# Recognition of an Fe-S metabolism associated protein by a minibinder

The target is an Fe-S metabolism associated domain-containing protein from Alteromonadaceae, possibly represented here by a single domain.

Target sequence: MGDIFQPGPVALSVQQARGWDNQLRALMLAGKQLPILPESQRTTEYEVQGCESQVWLQVTTAQQQIALRAFSPSKIVRGLLALICEALAGKTAEQIRAFDLQRYLAEINLERHLSQSRNNGLHQVMQAILNQI

Starting binder, 67 residues: NNEDEEEIIEIFKELIKIVLEMMKRAAGDSELRRKLEQIMIDLFDIADQYFDDNEDFDVFEYIRKLR

Predicted complex (target, then binder):
Amino acid sequence: MGDIFQPGPVALSVQQARGWDNQLRALMLAGKQLPILPESQRTTEYEVQGCESQVWLQVTTAQQQIALRAFSPSKIVRGLLALICEALAGKTAEQIRAFDLQRYLAEINLERHLSQSRNNGLHQVMQAILNQI
Amino acid sequence: NNEDEEEIIEIFKELIKIVLEMMKRAAGDSELRRKLEQIMIDLFDIADQYFDDNEDFDVFEYIRKLR
Repeated sequence: MGDIFQPGPVALSVQQARGWDNQLRALMLAGKQLPILPESQRTTEYEVQGCESQVWLQVTTAQQQIALRAFSPSKIVRGLLALICEALAGKTAEQIRAFDLQRYLAEINLERHLSQSRNNGLHQVMQAILNQI
Repeated sequence: NNEDEEEIIEIFKELIKIVLEMMKRAAGDSELRRKLEQIMIDLFDIADQYFDDNEDFDVFEYIRKLR
């Protein structure tokens, strides 16, 4: 707690979009920034459970920092994954454990414009990351 | 990816038109508009999840054209 929210460029582009439709478009465009998990590596080992859309997520740790690569056939989900990758880039495990997903989504004005399915899936993604650090 | 998908997309376009018209006519009812907005968000999810491989259908442009 006490962290000052400082959105990176991907989060800022989503935050600044006005209206539910423009924000979802900004989110889909943000997906172009996602570090992509190559198709040859999209195996059941990396599949995130509990998501209505398929999500593959690879978490690696080097020098006490995580690196994320992911994919989903959904453009909206790829945008959400890109937001998570940006938010967690360069952070330590302690910082990631302190990350408040719900607060983050509210601060970028995205929480109210996500379906229940996408909210649930994003929580599953966060749990998968937390279980590997 | 097939002819059945194209038929479903045409029906889906009509559904989008109907919901947008309902939103327009509900201008004085903020709660109804909010619920209709959530329906549109869910339809957008469906298009993203199931119709992504149809290069001739861009749900964003379709909605913007209608508004």

The site combines the target's nonpolar W20, L24, M28 and I76 with its charged D21, R25, K75 and R118 and a loop carrying P73 and S74. The binder initially meets it mainly through helix 2, with help from F60 in helix 3 and the terminal R67.

All structures and rankings here are computed predictions, and none is a laboratory measurement. Each candidate carries replacements in the binder and is compared with the parent, the best design up to that point.

## 1. Positions 41 and 48

I41K+D48I ranks better than the starting design and becomes the parent. D48 hydrogen-bonds to target S74 and the backbone of K75 and I76, whereas I48 lies against target L24, M28 and I76, a plausible home for a hydrocarbon side chain. K41 keeps the contact with target W20 but gives up L24 and H113. The pose shifts, and binder Q49 now bonds to the backbone of target P73 and K75. Neither replacement can be credited alone.

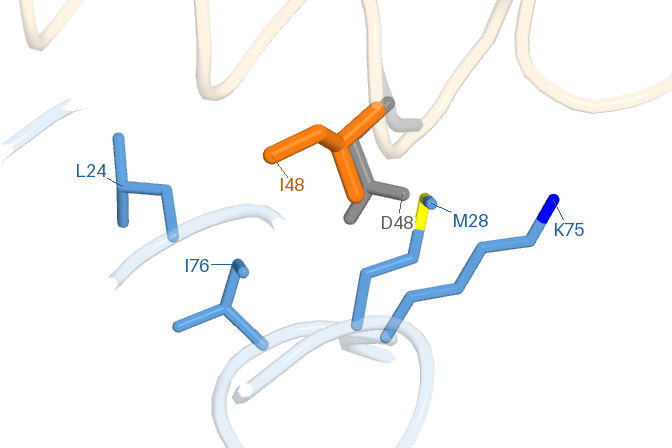
D48I near target L24, M28, K75 and I76, with the old binder laid onto the new pose, the old side chain gray, the new one orange and target residues blue. Here and below, any dashes link polar atoms that lie close in one sampled model; a bond that most other predictions lack is treated as absent in the text.

## 2. Positions 49 and 60

Q49I+F60M ranks far worse, and no reliable binding arrangement is predicted. Isoleucine's side chain cannot make Q49's hydrogen bonds to the target backbone. Methionine lacks the broad ring that F60 rests on target D21, L24, R25 and M28. Either loss could matter.

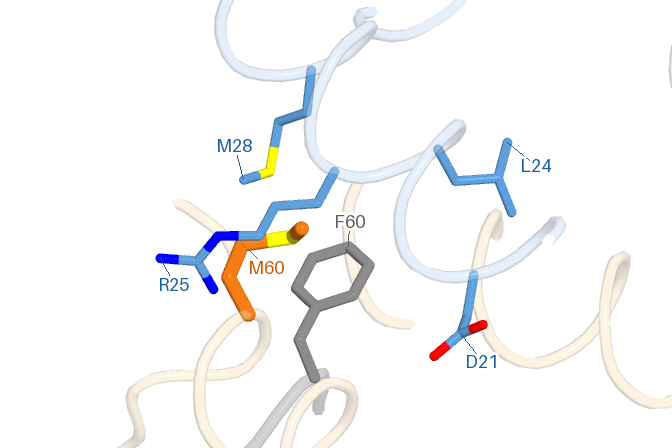
F60M overlaid on the parent's pose, with target D21, L24, R25 and M28.

## 3. Positions 45 and 60

With D45N+F60H, the candidate ranks far worse and its placement is uncertain. Asparagine removes the charge that pairs D45 with target R118. Histidine keeps a ring at position 60, but a smaller, more polar one that may suit target L24 and M28 poorly.

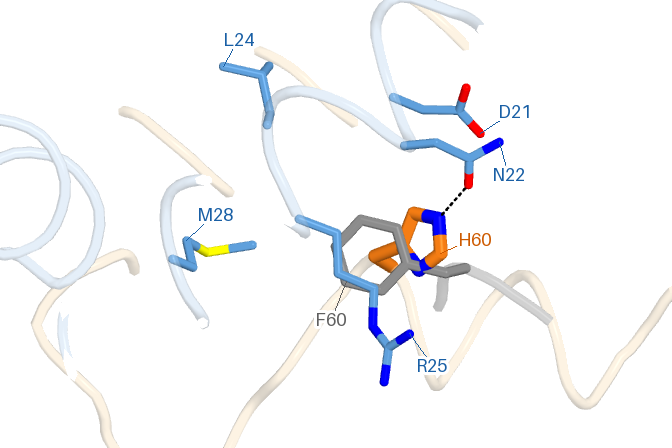
F60H with target D21, N22, L24, R25 and M28.

## 4. Positions 44 and 53

F44M+D53V ranks far worse. M44 retains F44's contacts with target W20 and D21 and adds L24, while V53 exchanges a glancing approach to target K75 for packing against M28. Binder D52, however, loses target M28 and its salt bridge to K75, which may outweigh the added packing.

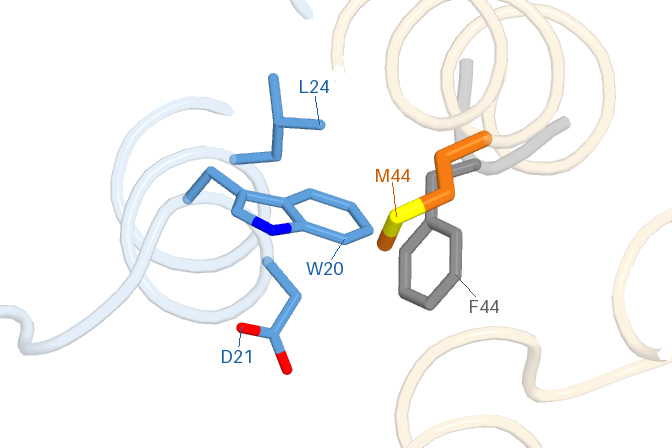
F44M beside target W20, D21 and L24.

## 5. Positions 44 and 52

The pair F44V+D52T ranks worse. Valine still touches target W20, trading D21 for L24, but offers less surface than phenylalanine. D52 contacts target M28 and forms salt bridges with K32 and K75; neutral T52 keeps only a hydrogen bond to K75.

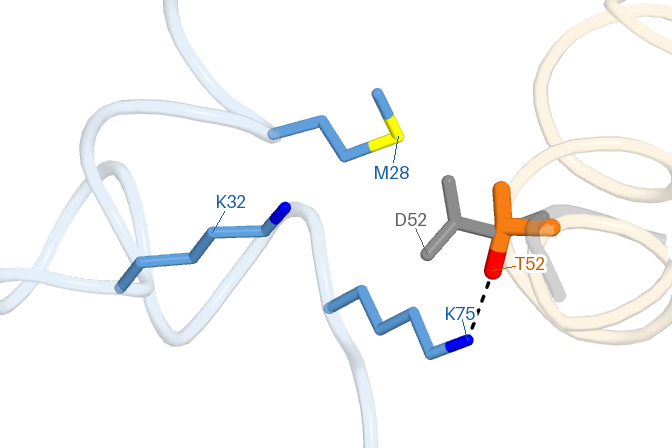
D52T with target M28, K32 and K75.

## 6. Positions 48 and 67

I48L+R67Y ranks far worse, leaving no dependable pose. Leucine branches differently from isoleucine and may fit less well among target L24, M28 and I76. Tyrosine cannot reproduce R67's salt bridge to target D21, so the conservative replacement need not be the cause.

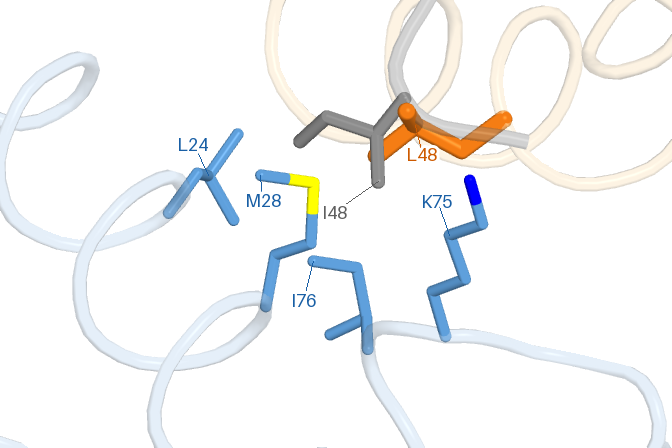
I48L among target L24, M28, K75 and I76.

## 7. Positions 58 and 67

D58S+R67Q also ranks far worse, with the binder's position unresolved. Loop residue D58 has no persistent target contact to lose. The more evident cost is the positive charge that R67 presents to target D21, although an effect on the loop remains possible.

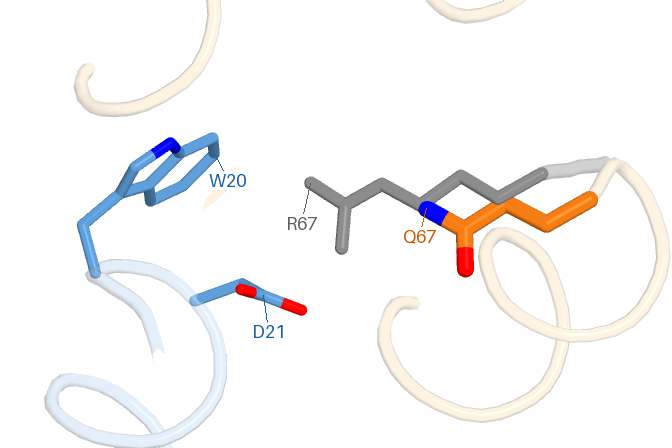
R67Q superposed on the parent's pose, near target W20 and D21.

## 8. Positions 44 and 67

F44Y+R67Y ranks far worse than the parent. Y44 preserves the contacts with target W20 and D21 and reaches L24, but Y67 makes no lasting contact in place of the D21 salt bridge. Binder F60 also leaves target D21. A new salt bridge from binder E61 to target R25 apparently does not compensate.

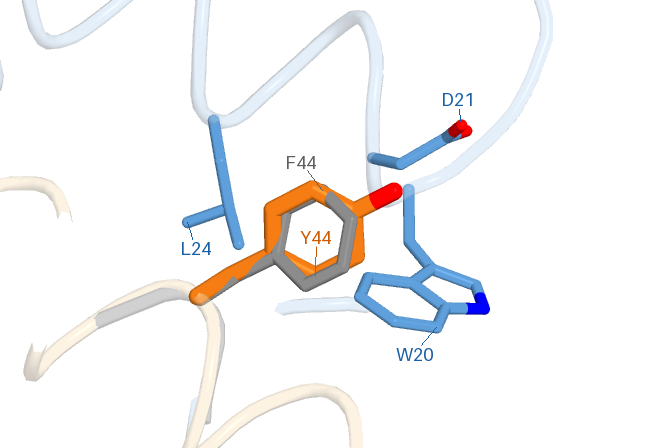
F44Y against target W20, D21 and L24.

## 9. Positions 48 and 58

Combining I48Y+D58E gives a candidate that ranks far worse and lacks a credible docking. Tyrosine may be too bulky or polar for the space I48 occupies between target L24, M28 and I76. D58E lengthens a residue with no stable target contact.

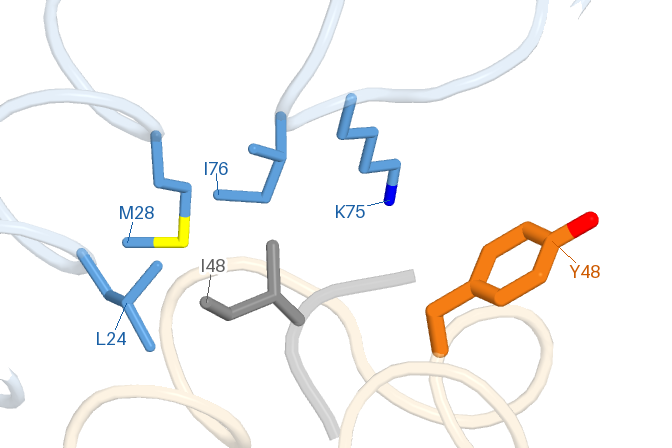
I48Y placed on the parent's pose, with target L24, M28, K75 and I76.

## 10. Positions 27 and 49

A27P+Q49E ranks worse. Q49 bonds to the backbone of target P73 and K75; E49 instead engages S74 and the backbone of K75 and I76. Binder D52 loses target M28. Glutamate lacks the amide's hydrogen-bond donor, and proline may strain a binder loop away from the interface, but the contacts do not settle the cause.

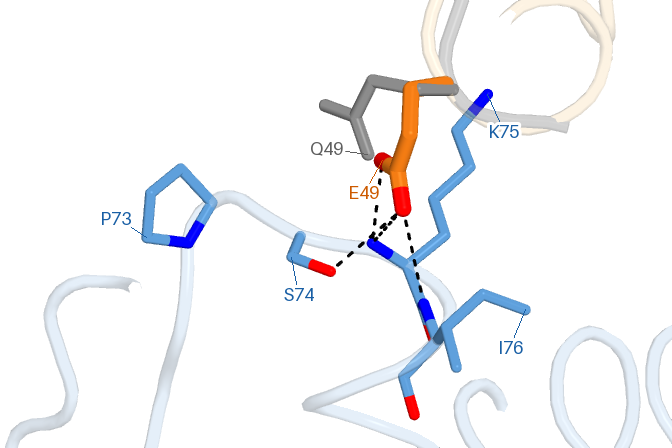
Q49E beside target P73, S74, K75 and I76.

## 11. Positions 45 and 52

D45E+D52H ranks better and is adopted as the parent. E45 keeps the salt bridge to target R118, and its longer chain also packs against L24 and I76. H52 retains target M28 while surrendering the salt bridges to K32 and K75. Binder I48 gains a backbone hydrogen bond to target K75. Glutamate's combination of charge and packing is a plausible benefit, though it is not tested alone.

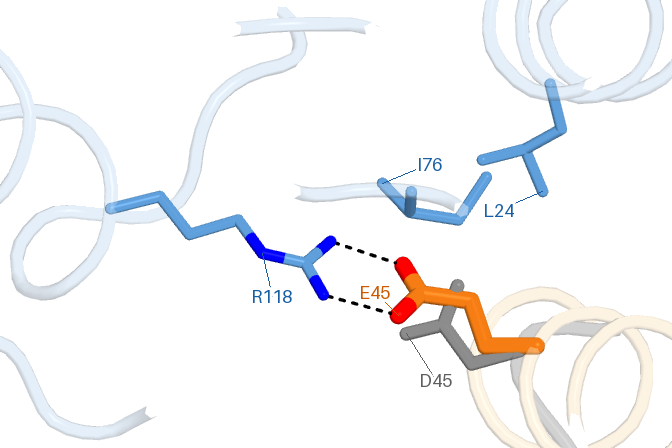
D45E with target L24, I76 and R118.

## 12. Positions 19 and 37

Against the new parent, V19I+E37Q ranks far worse. E37 packs against target W20 and hydrogen-bonds to it, whereas Q37 only grazes it. A carboxylate may be the better partner for the indole NH. Position 19, in helix 1, has no regular target contact in either form.

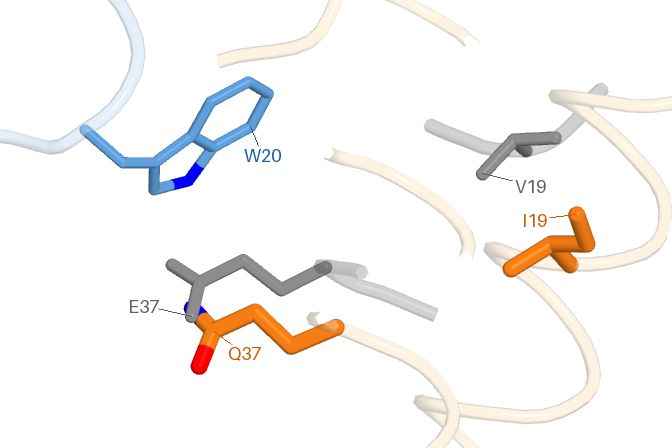
E37Q and V19I, with target W20.

## 13. Positions 19 and 51

V19I+F51E ranks worse. I19 again stays off the target. F51 has no consistent target contact, while E51 makes a backbone hydrogen bond with target K75. Binder I48 trades target I76 for L24, and H52 loses M28. The phenylalanine may help support the binder's own fold.

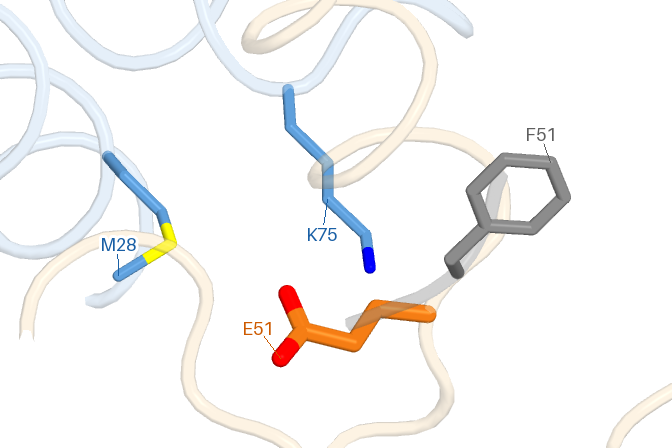
F51E near target M28 and K75.

## 14. Positions 9 and 51

I9K+F51E likewise ranks worse. Position 9 stays clear of the target, and E51 again gains the backbone bond to target K75. Binder F44, H52 and D53 lose target D21, M28 and K75 respectively. Replacing nonpolar residues with charges could disturb the interface indirectly.

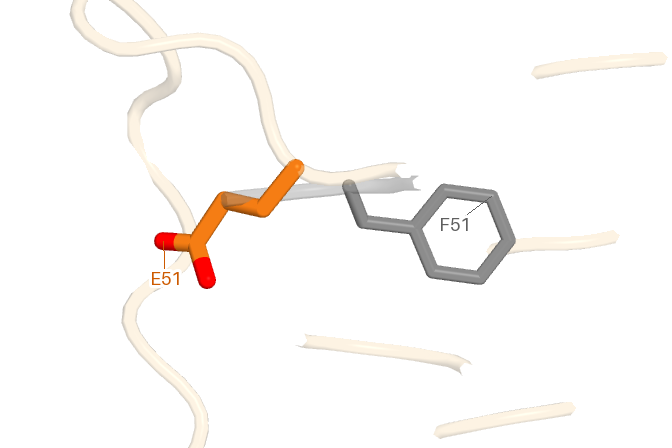
F51E, with no target residue close enough to be drawn.

## 15. Positions 45 and 51

E45D+F51E ranks far worse, and the prediction finds no convincing pose. Shortening E45 may forfeit its packing on target L24 and I76. The milder declines of the other F51E candidates suggest that this reversal contributes, although their accompanying replacements differ.

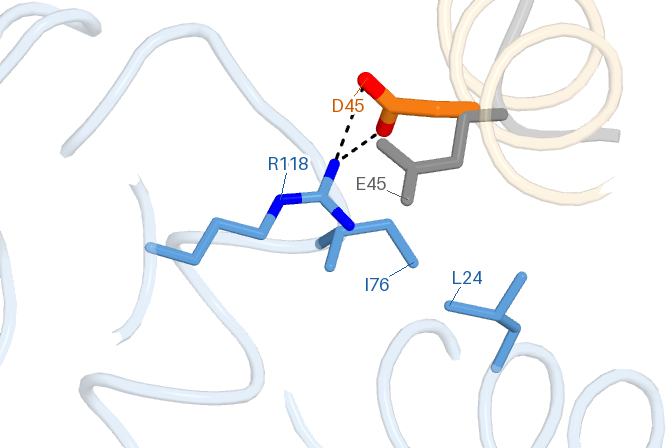
E45D with target L24, I76 and R118.

## 16. Positions 37 and 45

The candidate carrying E37R+E45K ranks far worse, with no trustworthy placement. Arginine cannot accept E37's hydrogen bond from target W20, and lysine puts a positive charge where E45 pairs with target R118. Both charge reversals are plausible liabilities.

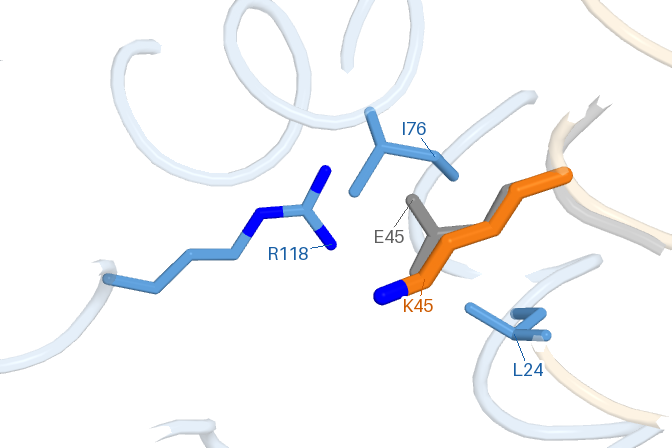
E45K laid onto the parent's pose, with target L24, I76 and R118.

## 17. Positions 52 and 60

H52K+F60Y ranks far worse. K52 loses H52's contact with target M28, perhaps because the nearby target lysines repel it. Y60 abandons target L24, R25 and M28 for D21 and N22, hydrogen-bonding to the latter. Binder E45 also loses target I76. The new polar bond seems a poor exchange for this packing.

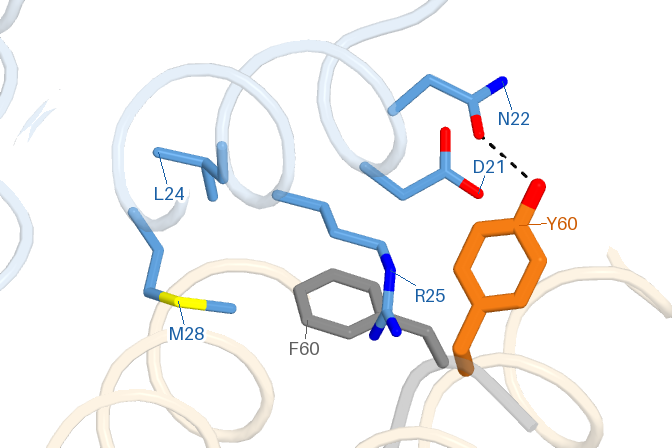
F60Y with target D21, N22, L24, R25 and M28.

## 18. Positions 53 and 67

D53G+R67K ranks far worse. Glycine removes D53's salt bridge to target K75 and may loosen the binder's loop. K67 preserves the bridge to target D21, although binder F44 loses its contact there. Keeping that charge pair is not enough in this combination.

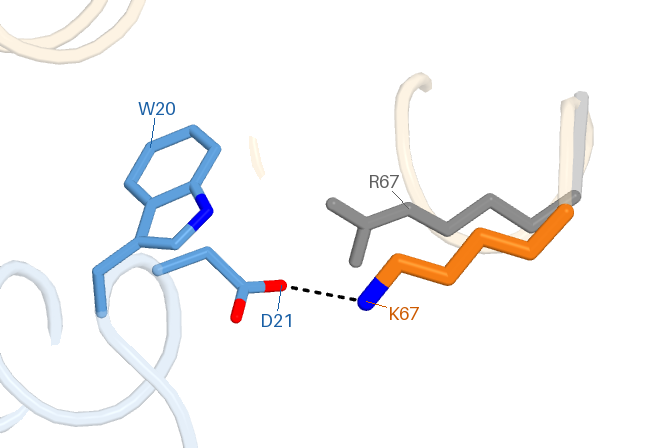
R67K beside target W20 and D21.

## What the target asks of a binder

The best design is candidate 11, carrying I41K+D45E+D48I+D52H. It ranks far better than the start, and its interface is predicted with confidence.

Final sequence: NNEDEEEIIEIFKELIKIVLEMMKRAAGDSELRRKLEQIMKDLFEIAIQYFHDNEDFDVFEYIRKLR

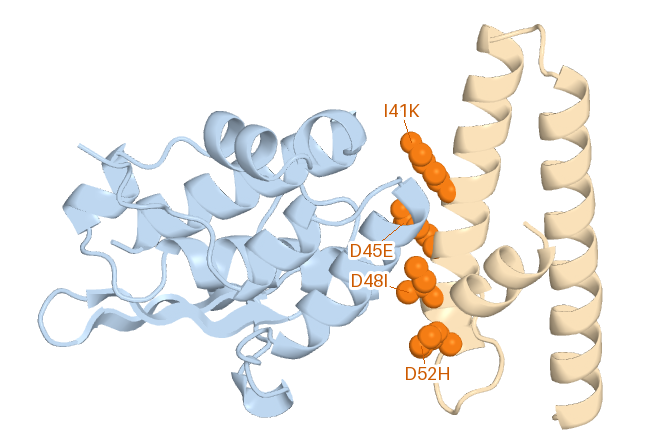
The final complex, with the target pale blue, the binder pale orange and side chains that differ from the start as orange spheres.

The predictions favor a nonpolar center with matched polar partners around it, though paired replacements leave each individual preference an inference. Binder I48 lies against target M28, K75 and I76, while F60 covers L24, R25 and M28, and H52 also meets M28. Binder F44, M40 and K41 gather around target W20, to which E37 hydrogen-bonds.

Around this center, the favored side chains are a long acid at binder position 45 for target R118, an acid at 53 for K75, arginine at 67 for D21, and glutamine at 49 for the backbone of P73 and K75.

The predictions argue against removing or reversing those charges, exchanging the phenylalanines at binder positions 44 and 60, reshaping I48, or putting an acid in place of F51. Similar-looking side chains are not safe substitutes by default, and a new contact counts for little when established ones are lost.